# Editing a nanobody against a Bacillales NUDIX protein

The target is a NUDIX domain-containing protein from Bacillales.

Target sequence: MARTDYYHESNSPRANLIVPAASAIVVNNKGKLLLHKRKDNQLWSLPGGVMEIGETIEDAIMREVKEETGFITEVKKLVGVYTDPQHLIEYSDGEVRQQFSICFECHIICGEKFVSHESTCVEFFSKEQLSKMNLHPAQSVRINDFFRNQERAFIR

Starting nanobody, numbered sequentially rather than by an antibody scheme: EVQLVESGGGVVQPGGSLRLSCAASGFTLSTNNMYWYRQAAGIERELIASIYRSGLTEYVDSVKGRFTISRDNSENTMYLQMNSLRAEDTGLYYCAKPNWGSGRPTSDYQVDLYWGQGTLVTVSS

All structures and binding outcomes here are computed predictions, not measurements.

1. P105Y, in CDR3, ranks better than the starting design and becomes the parent, the design that receives the next edit. The starting nanobody cannot be placed reliably on the target. In the mutant, Y105 lies against target N29 and H107 and hydrogen-bonds to the histidine. A broad ring with a polar tip probably suits these polar side chains, though removing proline may also free the loop.

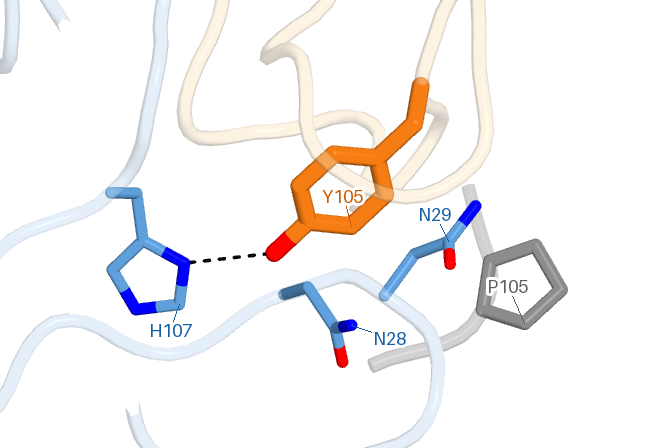
P105Y near target N28, N29 and H107, with the old side chain gray, the new one orange and target residues blue. In every panel, a dashed line is a polar contact in that particular model; the discussion ignores those that don't recur across predictions.

2. D108N, also in CDR3, ranks worse. The parent's D108 forms a backbone-to-backbone hydrogen bond with target N29 and a salt bridge with target K30, while the mutant finds no dependable binding mode. Asparagine keeps the shape and drops the charge, so the carboxylate seems useful, whether at the interface or in shaping the loop.

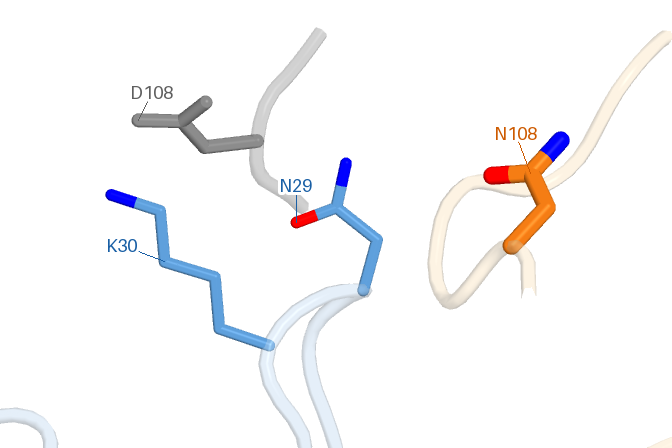
D108N beside target N29 and K30.

3. N33E + Y109T ranks far worse, and its placement is uncertain. In the parent, N33 of CDR1 touches and hydrogen-bonds to target E74, and Y109 of CDR3 rests on target F71, I108 and F124. Glutamate would put one acid beside another, and threonine would cover little of that hydrophobic patch. Either edit could be responsible.

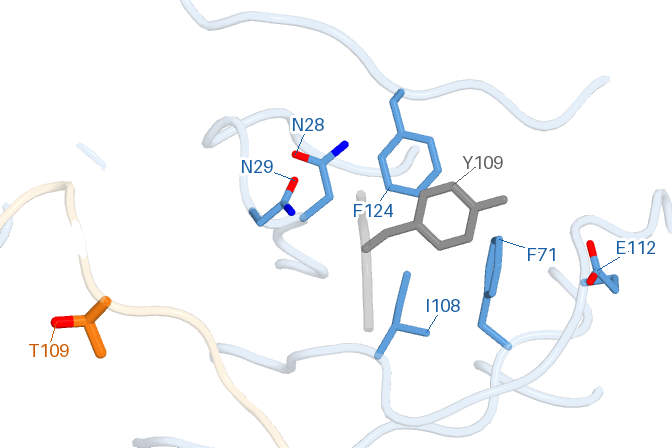
Y109T with target residues including F71, I108 and F124.

4. N33K on its own ranks far worse. Lysine looks like a natural partner for target E74, yet the asparagine's contact gives way to no convincing complex at all. I suspect the position needs something compact, and that an opposite charge cannot make up for excess length.

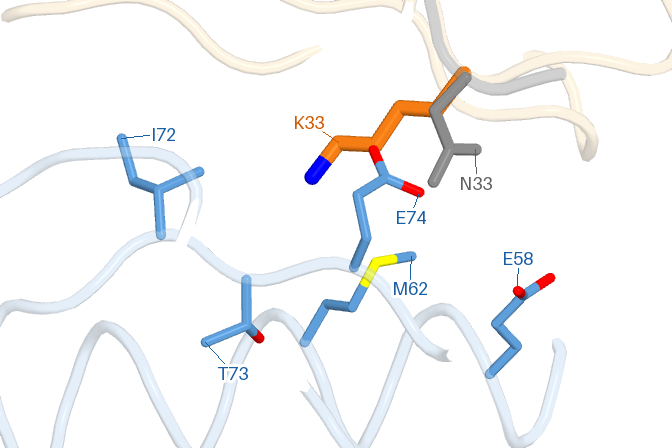
N33K near target E58, M62, I72, T73 and E74.

5. With Y105V, the design ranks worse and no longer docks reliably. Valine has neither the ring that lies against target N29 and H107 nor a side-chain group that can hydrogen-bond. Since proline also leaves the complex undefined, tyrosine's advantage likely comes from its own contacts more than from the removal of proline.

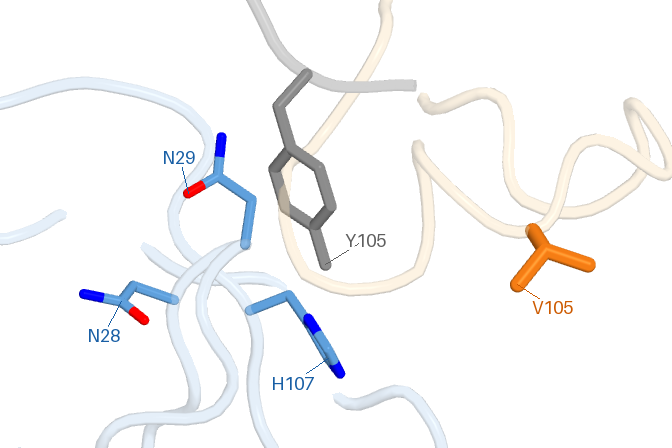
Y105V beside target N28, N29 and H107.

6. Y35E + D108G ranks far worse, with no settled orientation on the target. The parent's Y35, in CDR1, hydrogen-bonds to target E74 and leans on target I109, while its D108 engages target N29 and K30. Glutamate could repel E74, and glycine could loosen CDR3, but this mutant cannot separate the two effects.

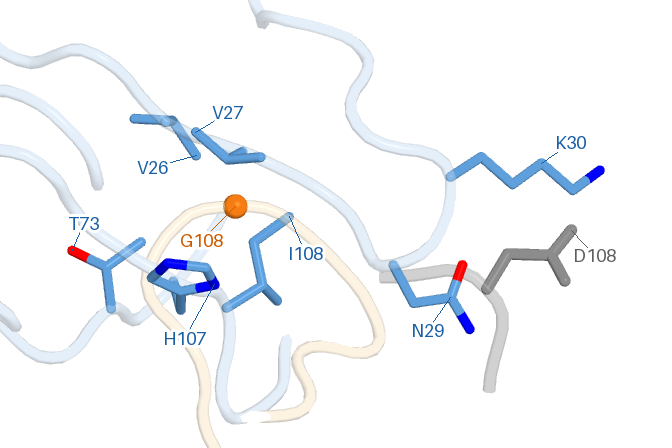
D108G with target residues including N29, K30, H107 and I108.

7. G103L + Q110A, both in CDR3, ranks better, and the pair is carried forward. G103 has no consistent partner, and L103 only grazes target H107. Q110 sits against target I109 and C110, whereas A110 just brushes target I108 and I109. Elsewhere, binder L113 now meets target I109, and binder D108 loses its salt bridge to target K30, so that bridge appears dispensable. The loop may be seating differently, but these light contacts do not explain the gain or assign it to either edit.

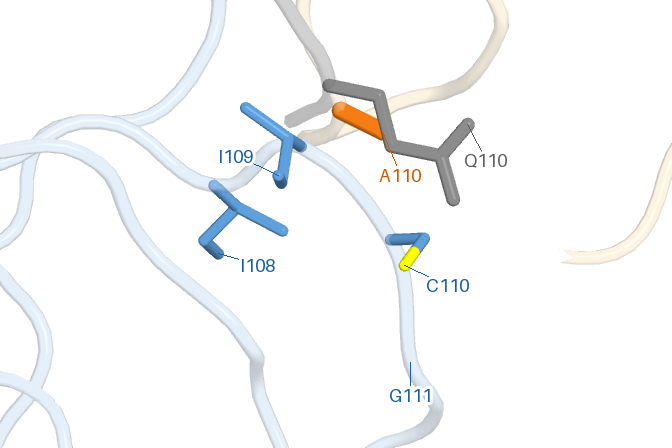
Q110A alongside target I108, I109, C110 and G111.

8. S54R, in CDR2, ranks far worse than the new parent. Serine hydrogen-bonds to D59 on a target helix; with arginine, no reliable complex emerges. The helix is acidic here, so the likely trouble is bulk at a spot where a small hydroxyl already reaches its partner.

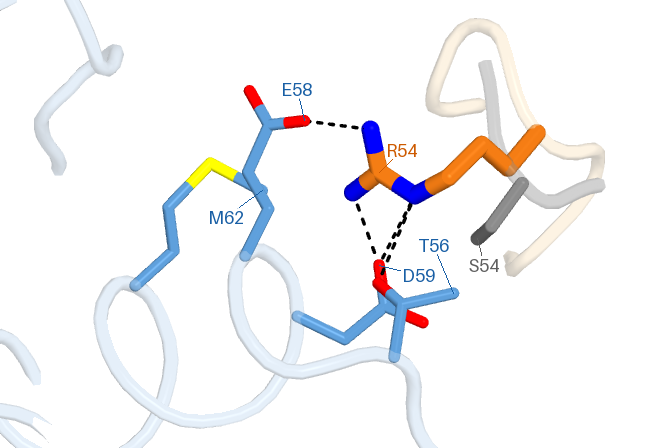
S54R near target T56, E58, D59 and M62.

9. L56D, in the same loop, also ranks far worse. Leucine rests against target D59, and the mutant cannot be positioned with confidence. Aspartate removes nonpolar surface and would bring a negative charge up to that acid, so repulsion plausibly compounds the lost packing.

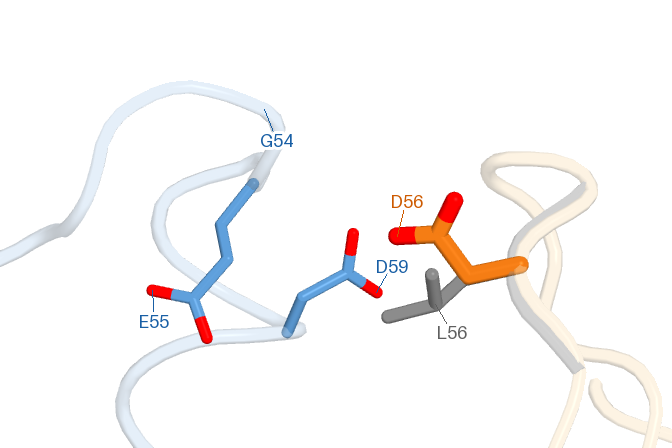
L56D beside target G54, E55 and D59.

10. R53K + D108L ranks worse. In CDR2, lysine preserves arginine's salt bridge to target E58. In CDR3, leucine gives up the aspartate's backbone hydrogen bonds to target N29 and finds no lasting partner, while binder Y105 comes away from target N28. The visible losses point toward position 108, although neither edit is tested alone.

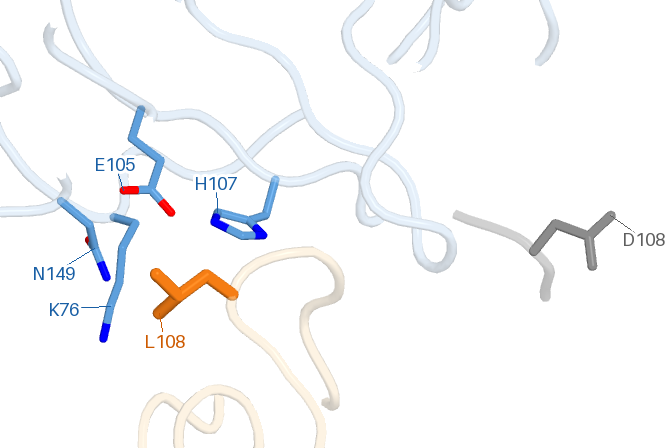
D108L with target K76, E105, H107 and N149.

11. V111W, in CDR3, ranks worse than the parent. Tryptophan keeps valine's backbone pairing with target I108 and its contact with target H107, but not the one with I109. Binder W100 and A110 gain packing against target V75 and I109, respectively. In exchange, binder Y105 leaves target N28, and binder D108 loses its backbone pairing with target N29. The larger ring seems to shift CDR3 at the expense of its hold on those asparagines.

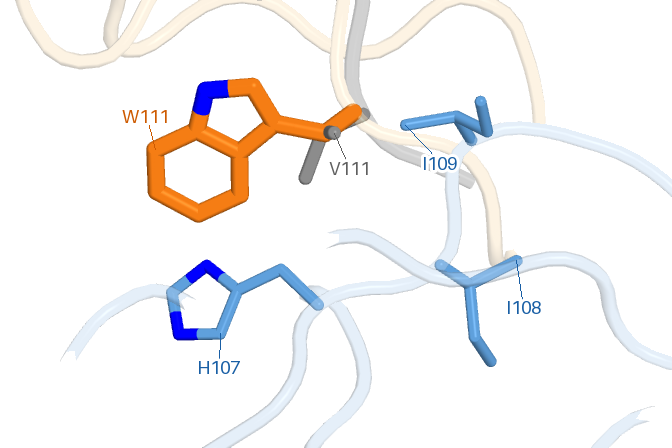
V111W beside target H107, I108 and I109.

12. P98V, near the start of CDR3, ranks far better and joins the parent. Proline contacts only target E74, while valine reaches both E74 and I109. Binder W100 also settles against target V75, and binder N33 loses its hydrogen bond to E74, which is evidently not essential. A small branched hydrophobe probably fits these target strands more closely, and releasing proline's backbone restraint may help too.

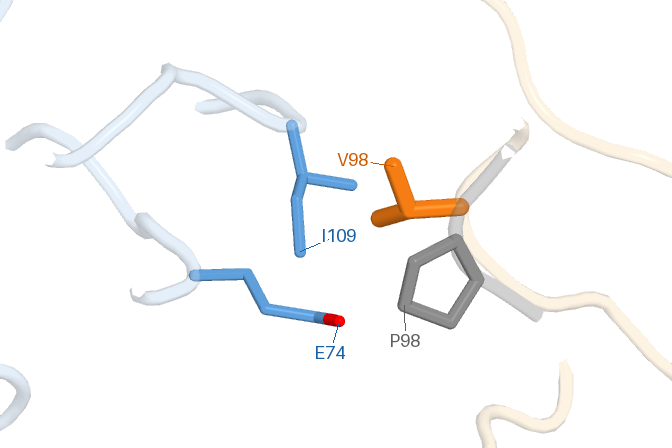
P98V with target E74 and I109.

13. S107Y, in CDR3, ranks worse. Serine's backbone hydrogen-bonds to target N29, whereas tyrosine makes no persistent contact. Over in CDR2, R53 also loses its packing against target E58. The bulky ring may disturb the turn that presents the backbone, which shows how a side-chain edit can cost a main-chain bond.

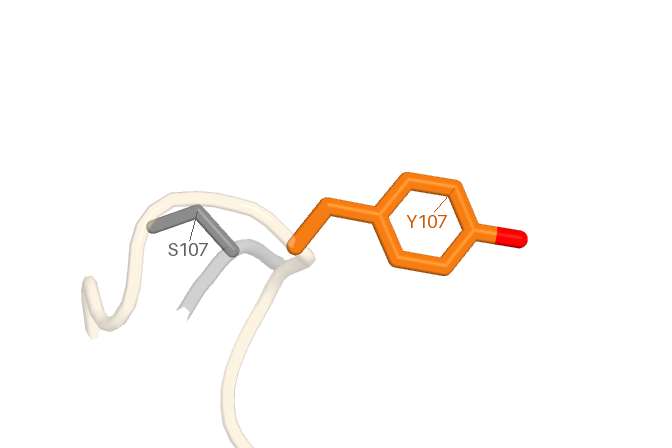
S107Y, with no target residue near enough to be drawn.

14. For L56Q + D108K, the ranking is worse. Glutamine keeps leucine's contact with target D59 and adds a hydrogen bond to the backbone of target G54. K108 retains the backbone pairing with target N29 but loses the aspartate's other backbone bond to it. Binder S107 also lets go of N29, and binder Y109 of target N28. These losses may outweigh the new bond, though the blame cannot be divided between the edits.

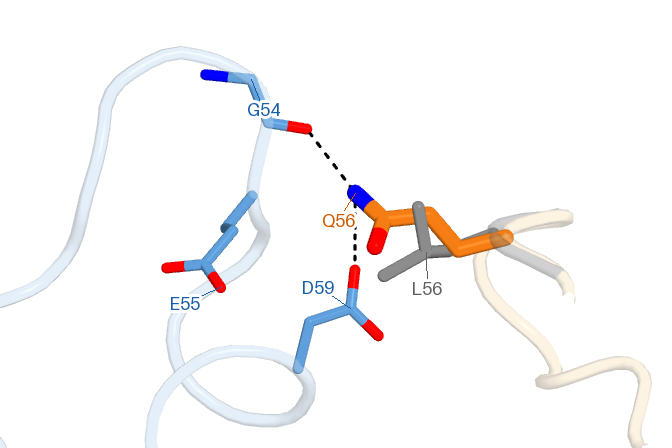
L56Q near target G54, E55 and D59.

15. A110V ranks about the same, so the parent keeps alanine. Valine turns a glancing approach to target I108 and I109 into real packing against I109. The position seems to tolerate a little more bulk without profiting from it.

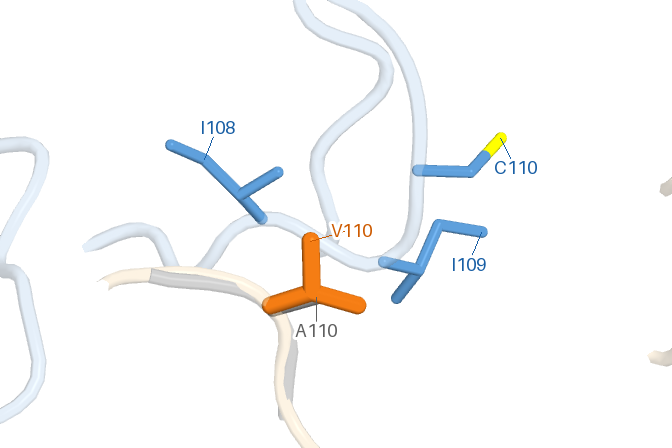
A110V beside target I108, I109 and C110.

The best design is mutant 12, which carries P98V + G103L + P105Y + Q110A. It ranks far better than the start and has a confidently predicted interface.

Final sequence: EVQLVESGGGVVQPGGSLRLSCAASGFTLSTNNMYWYRQAAGIERELIASIYRSGLTEYVDSVKGRFTISRDNSENTMYLQMNSLRAEDTGLYYCAKVNWGSLRYTSDYAVDLYWGQGTLVTVSS

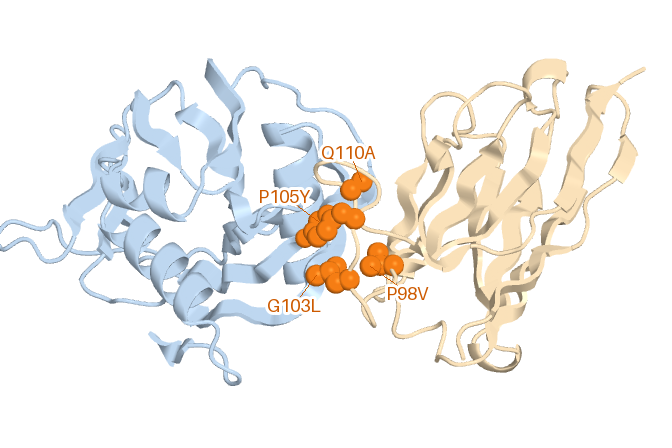
The final complex, with the target pale blue, the binder pale orange and the side chains changed from the start as orange spheres.

The predictions favor a binder whose CDR3 spans the target's strands and reaches target N29. That means valine at binder position 98 against target E74 and I109, and tyrosine at 105 against target N28, N29 and H107. Binder S107 and D108 hold N29 through their backbones, and every mutant that replaces either ranks worse. Compact V111 pairs with the backbone of target I108, and position 110 accepts alanine or valine. Aromatic rings supply broad packing, W100 along target E74 to K76 and Y109 on target F71, I108 and F124, though neither is tested alone.

Outside CDR3, the models favor keeping binder N33 and Y35 at target E74, with framework L47 on target I72 and C110. Along the target helix, they place binder Y52 on M62, a positive charge from position 53 at E58, and both the small hydroxyl of S54 and the uncharged L56 at D59. They disfavor long basic residues at binder positions 33 and 54 despite the nearby acids, an acid at 56, bulky rings at 107 and 111, and new contacts that come at the cost of those with target N28 and N29.